Mutational analysis of a nanobody designed against CheW

The target was CheW, a cyanobacterial member of a family of coupling proteins in chemotaxis signaling, and the sequence used may represent only one domain. The site was formed mainly by β-strands, with hydrophobic side chains lying among polar and acidic ones. No binding was measured, and every structure and outcome described here was a computed prediction.

Target sequence: MTDSFEADLDSLALPDSSYFLTQVGRRRLAFPSTEIAEVMLVDRSQVLSLPFYQPSLLGVVHVQGQLVPLVTLQVLLEGASGVTREVFNAVQLNASSQLAGIALVIDQLVGNCTAEQLAQDSTIEPFNPEIVPADLWQPRRWIPLAV

Starting nanobody sequence: EVQLVESGGGLVQPGGSLRLSCAASGRTFSIAIMAWFRQAPGQEREFVAGIIVSLGIPLYADSVRGRFTNSRDNSKNTLYLQMNSLRAEDTAVYYCAALLDKEGTIDWREEAFDYWGQGTLVTVSS

Residues were numbered sequentially along each chain, without an antibody numbering scheme. In the starting model, the binder's CDR2 loop lay across target Phe20, Ile36, Glu38, Val39 and Asn112, and Arg65 of the binder framework formed a salt bridge with Glu38. CDR3 met the target strand from Gln108 to Val110 and also reached Val39, Leu41 and Asn89. Each round mutated the binder and compared the result with the reference, the best design up to that point.

Round 1 changed serine 54 to asparagine in CDR2, where the serine hydrogen-bonded to target Asn112. The mutation was predicted to be tolerated but brought no gain, so the reference was kept. The pose shifted, and Asn54 only grazed target Ala13, Leu14 and Asn112, suggesting that the original hydrogen bond was dispensable.

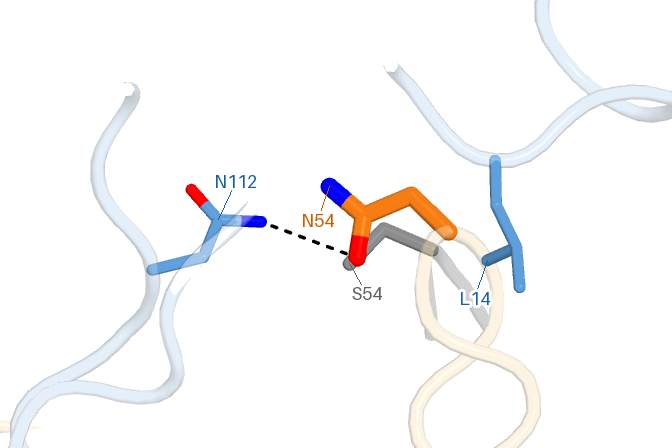
Serine 54 to asparagine near target Leu14 and Asn112, with the old side chain in gray, the new one in orange and target residues in blue. The close-ups each come from a single predicted structure, whose polar contacts are dashed; only those that persist from model to model count as bonds in the text.

Round 2 combined isoleucine 52 to arginine in CDR2 with threonine 105 to tyrosine and tryptophan 108 to glycine in CDR3. Ile52 had rested on target Phe20, Thr105 had touched and hydrogen-bonded to Gln108, and Trp108 had spanned Val39, Leu41, Asn89 and Leu109. The variant underperformed in silico and could not be placed reliably on the target. Added charge and lost hydrophobic surface were both plausible causes, but no single mutation could be blamed.

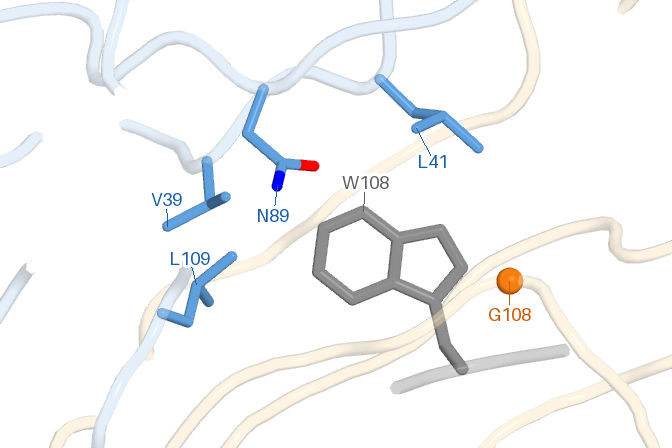
Tryptophan 108 to glycine, overlaid on the reference pose, with target Val39, Leu41, Asn89 and Leu109.

Round 3 mutated leucine 55 to tryptophan, at a CDR2 position that lay against target Phe20 and Asn112. Predicted binding was weaker, and no dependable binding mode emerged. The indole ring may have been too bulky for the space that leucine occupied.

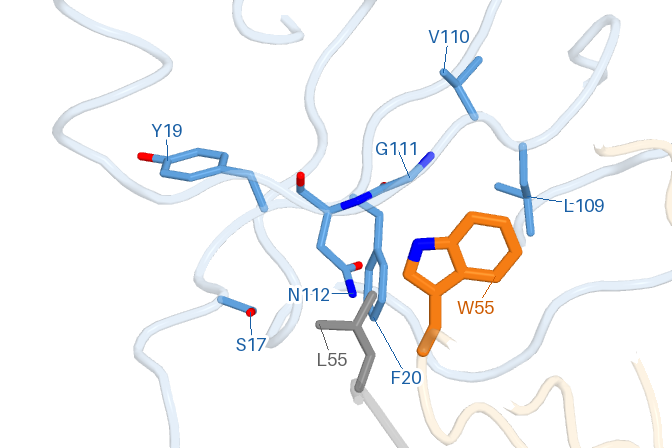
Leucine 55 to tryptophan among target residues including Tyr19, Phe20 and Asn112.

In round 4, the mutation was isoleucine 106 to leucine in CDR3. The isoleucine contacted target Val110 and formed a backbone hydrogen bond with Leu109. This change was predicted to stabilize the complex greatly, and the variant became the reference. In a shifted pose, Leu106 made backbone hydrogen bonds with Leu109 and Val110 and packed against both, as well as Gly111. Binder Trp108 meanwhile exchanged its packing against Val39, Asn89 and Leu109 for contact with Val87. Leucine branches farther from the backbone than isoleucine, which probably let the loop settle more closely along the target strand.

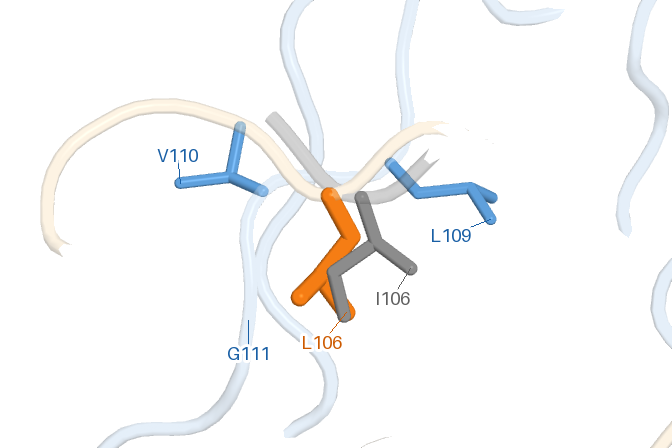
Isoleucine 106 to leucine beside target Leu109, Val110 and Gly111.

Round 5 changed the neighboring threonine 105 to leucine. In the current reference, the threonine rested against target Gln108. The predicted effect was positive, and the mutation was carried forward. Leu105 kept that contact and reached Val110, while binder Tyr60 gained a backbone hydrogen bond with target Val39. A larger, nonpolar side chain appeared to cover the valine better.

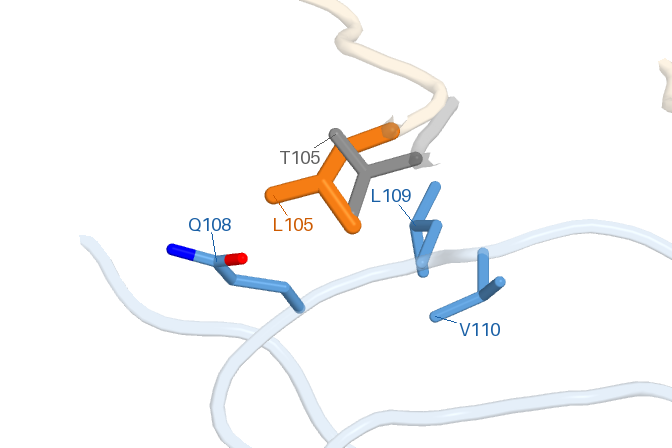
Threonine 105 to leucine with target Gln108, Leu109 and Val110.

Round 6 converted glutamate 110 to proline, at a CDR3 position with no persistent target contact. The mutation was predicted to be highly damaging and was discarded. Pro110 made no lasting contact either, but the pose moved and binder Pro58 lost touch with target Ala37. Proline restricts the backbone and lacks an amide hydrogen, so it may have distorted the loop.

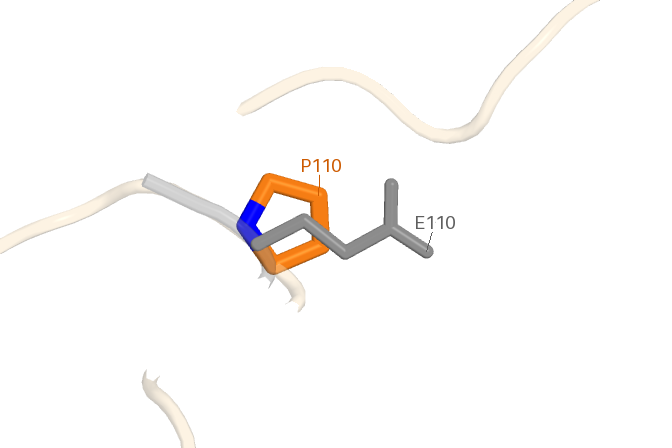
Glutamate 110 to proline, with no target residue near enough to be drawn.

Round 7 introduced isoleucine 57 to serine, leucine 105 to aspartate and tryptophan 108 to phenylalanine. Ile57, in CDR2, had contacted target Phe20, Ile36 and Glu38, and Leu105 had covered Gln108 and Val110. Trp108 had touched Leu41 and Val87 and hydrogen-bonded to Asn89. Predicted binding was much weaker, and the complex could not be modeled with confidence. Replacing hydrophobic side chains with polar or charged ones in both loops was a likely cause, although the individual effects could not be separated.

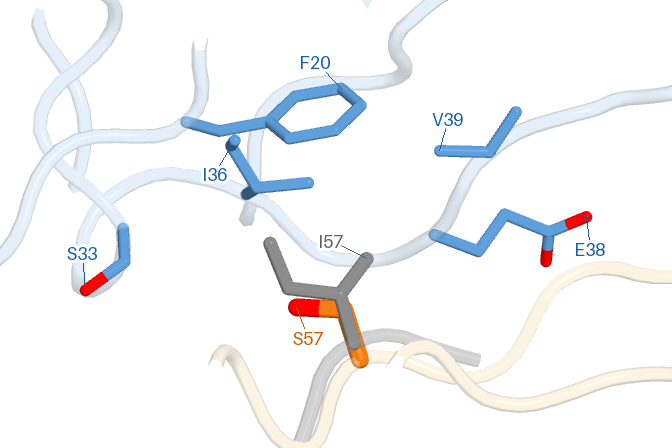
Isoleucine 57 to serine, overlaid on the reference pose, with target residues including Phe20, Ile36 and Glu38.

Round 8 changed only isoleucine 57 to valine, shortening the side chain that lay against target Phe20, Ile36 and Glu38. The mutation was predicted to destabilize the complex severely and was not kept. The binder adopted a different pose, in which Val57 retained only Phe20. The full length of isoleucine seemed necessary to bridge this patch.

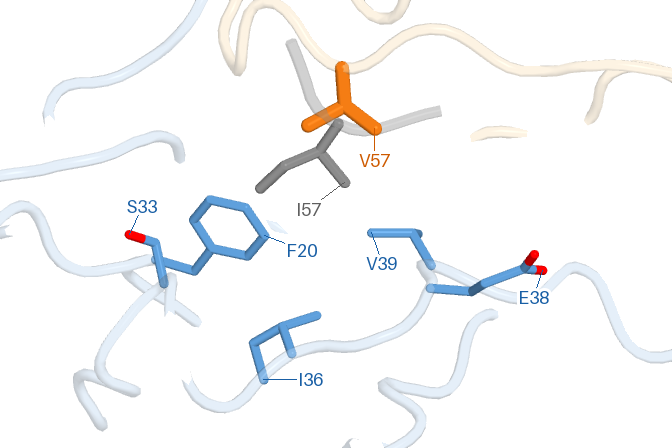
Isoleucine 57 to valine with target Phe20, Ser33, Ile36, Glu38 and Val39.

Round 9 tested isoleucine 52 to arginine alone, again replacing a contact with target Phe20. The predicted effect was strongly negative, and no reliable pose was found. A long, charged side chain probably fitted poorly where a compact hydrophobic one had met the aromatic ring. This mutation may therefore also have contributed to the result of round 2.

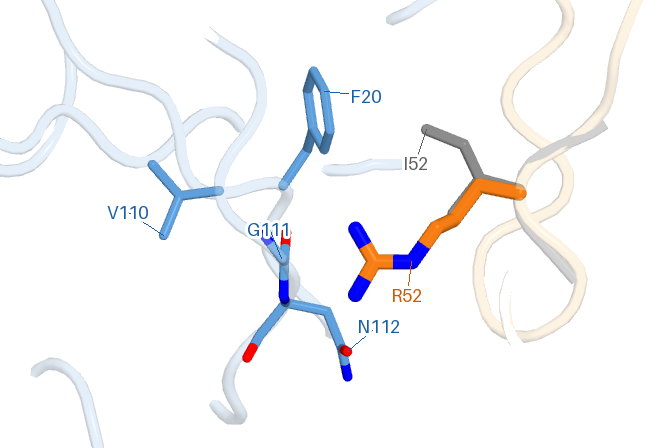
Isoleucine 52 to arginine, overlaid on the reference pose, with target Phe20, Val110, Gly111 and Asn112.

Round 10 combined phenylalanine 29 to serine, leucine 105 to phenylalanine and tryptophan 108 to threonine. Phe29, in CDR1, had touched target Leu9 at the start but no longer made a stable contact. Leu105 lay on Gln108 and Val110, and Trp108 engaged Leu41, Val87 and Asn89. The variant outperformed the reference in silico and replaced it, with all three mutations retained. Ser29 stayed clear of the target, Phe105 added Gln23 to the existing contacts, and Thr108 kept only Leu41, which binder Leu59 now also touched. The broader ring at 105 may have helped, but the credit could not be divided. Tryptophan at 108 was evidently not essential in this combination.

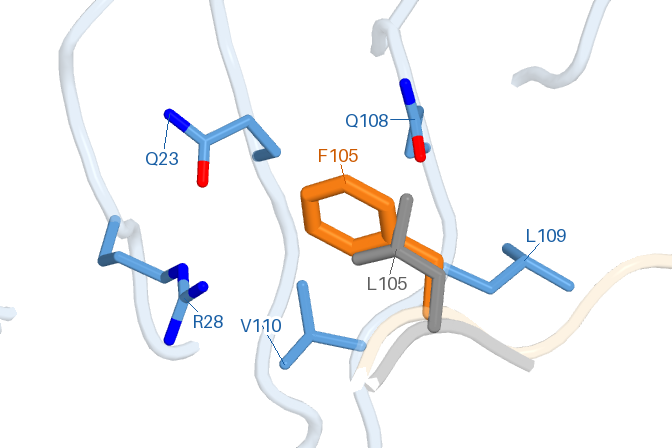
Leucine 105 to phenylalanine with target Gln23, Arg28, Gln108, Leu109 and Val110.

Round 11 mutated leucine 99 to glutamine, at a CDR3 position without a lasting target contact. Predicted binding was essentially unchanged, and the reference stood. Gln99 likewise stayed off the interface. The hydrogen bond from binder Ser54 to target Asn112 disappeared, again suggesting that it mattered little.

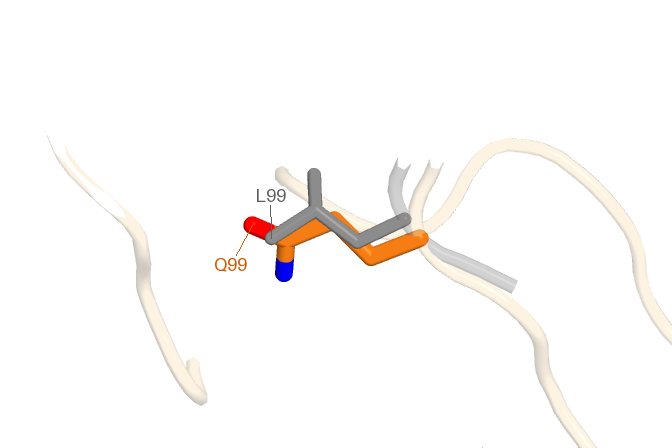
Leucine 99 to glutamine, with no target residue within drawing range.

Round 12 changed leucine 106 to alanine. The leucine packed against target Leu109 and Val110 and held a backbone hydrogen bond with Leu109. The variant underperformed by a wide margin in silico and was set aside. Ala106 merely brushed Leu109, and the backbone bond was gone. Binder Ser54, Leu59 and Phe105 also lost their respective contacts with target Asn112, Leu41 and Gln23. The leucine side chain thus appeared to hold the backbone in place and support the wider interface.

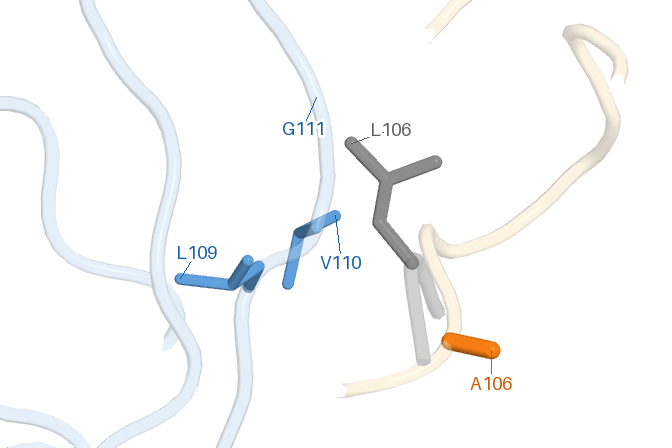
Leucine 106 to alanine beside target Leu109, Val110 and Gly111.

In round 13, the mutation was glycine 104 to leucine, at a CDR3 position only marginally in contact with target Val110. It was predicted to be very damaging, and the binder could not be positioned with confidence. There may have been no room for a side chain, or the loop may have needed a backbone conformation that glycine adopts most easily.

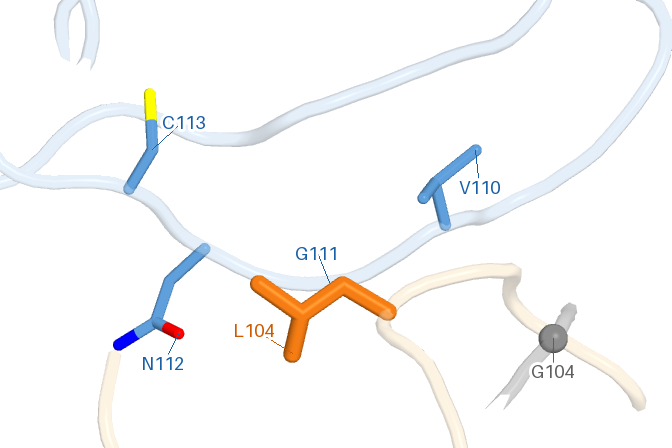
Glycine 104 to leucine, overlaid on the reference pose, with target Val110, Gly111, Asn112 and Cys113.

Round 14 applied isoleucine 57 to valine to the newer reference, in which Ile57 still contacted target Phe20, Ile36 and Glu38. Predicted binding was far weaker, this time without any dependable pose. The mutations adopted in round 10 apparently could not compensate for the shorter side chain.

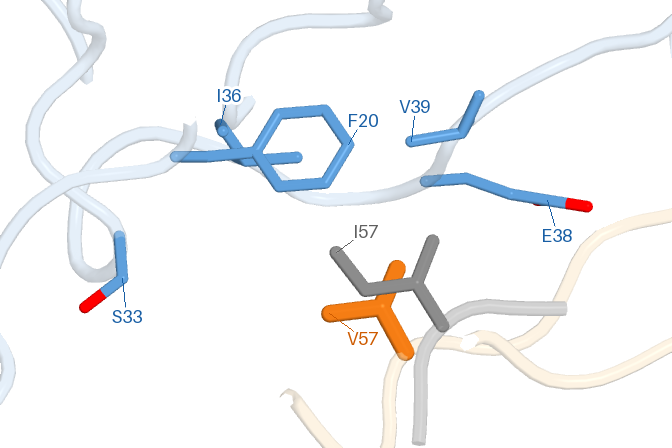
Isoleucine 57 to valine in the newer reference, with target residues including Phe20, Ile36 and Glu38.

Round 15 changed leucine 106 to serine, at the position that touched target Leu109 and Val110 and bonded to the Leu109 backbone. The predicted effect was negative, and the reference was retained. Ser106 only skimmed Leu109. Binder Phe105 lost target Gln23 and Val110, and Arg65 lost its packing against Glu38, although Leu55 gained Ser33. Like alanine, serine was probably too small to anchor the loop, but the contacts did not explain why its penalty was milder.

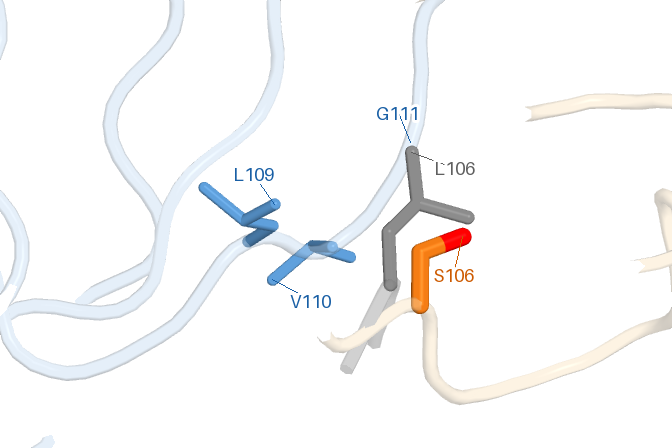
Leucine 106 to serine, with the reference binder overlaid on the new pose, beside target Leu109, Val110 and Gly111.

The best design overall was that of round 10, which carried phenylalanine 29 to serine, threonine 105 to phenylalanine, isoleucine 106 to leucine and tryptophan 108 to threonine. Its predicted binding was much stronger than that of the starting nanobody, and its interface was modeled with confidence.

Final nanobody sequence: EVQLVESGGGLVQPGGSLRLSCAASGRTSSIAIMAWFRQAPGQEREFVAGIIVSLGIPLYADSVRGRFTNSRDNSKNTLYLQMNSLRAEDTAVYYCAALLDKEGFLDTREEAFDYWGQGTLVTVSS

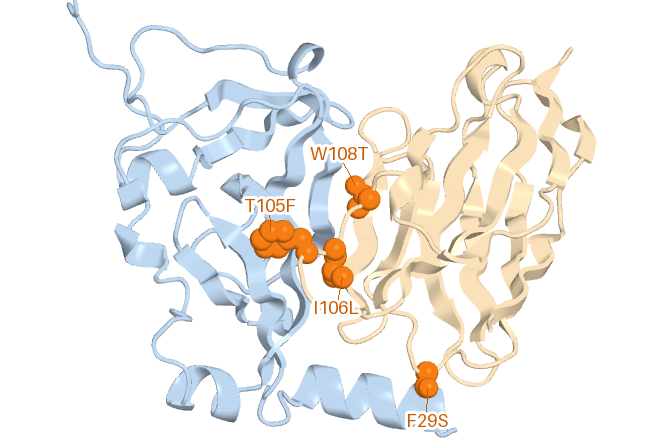
The final complex, with the target in pale blue, the binder in pale orange and side chains that differ from the start as orange spheres.

Taken together, the predictions favored closely fitted hydrophobic side chains on two patches of CheW. Along the target strand from Gln108 to Gly111, they favored leucine at binder position 106 over isoleucine, alanine or serine, together with backbone hydrogen bonding to Leu109. They also favored a large nonpolar residue at 105 and retention of glycine at 104. Around target Phe20, they favored isoleucine at 52 and 57 and leucine at 55. Between these patches, binder Pro58, Tyr60 and Asp62 made backbone hydrogen bonds with target Val39 and Leu41, and Arg65 paired with Glu38, although these binder positions were never varied. Positions 54 and 99 accepted a polar amide, and 29 and 108 accepted small polar residues in combination. The predictions argued against arginine at 52, tryptophan at 55, shortened side chains at 57 or 106, leucine at 104, and proline at 110, even though that last position made no steady contact with the target.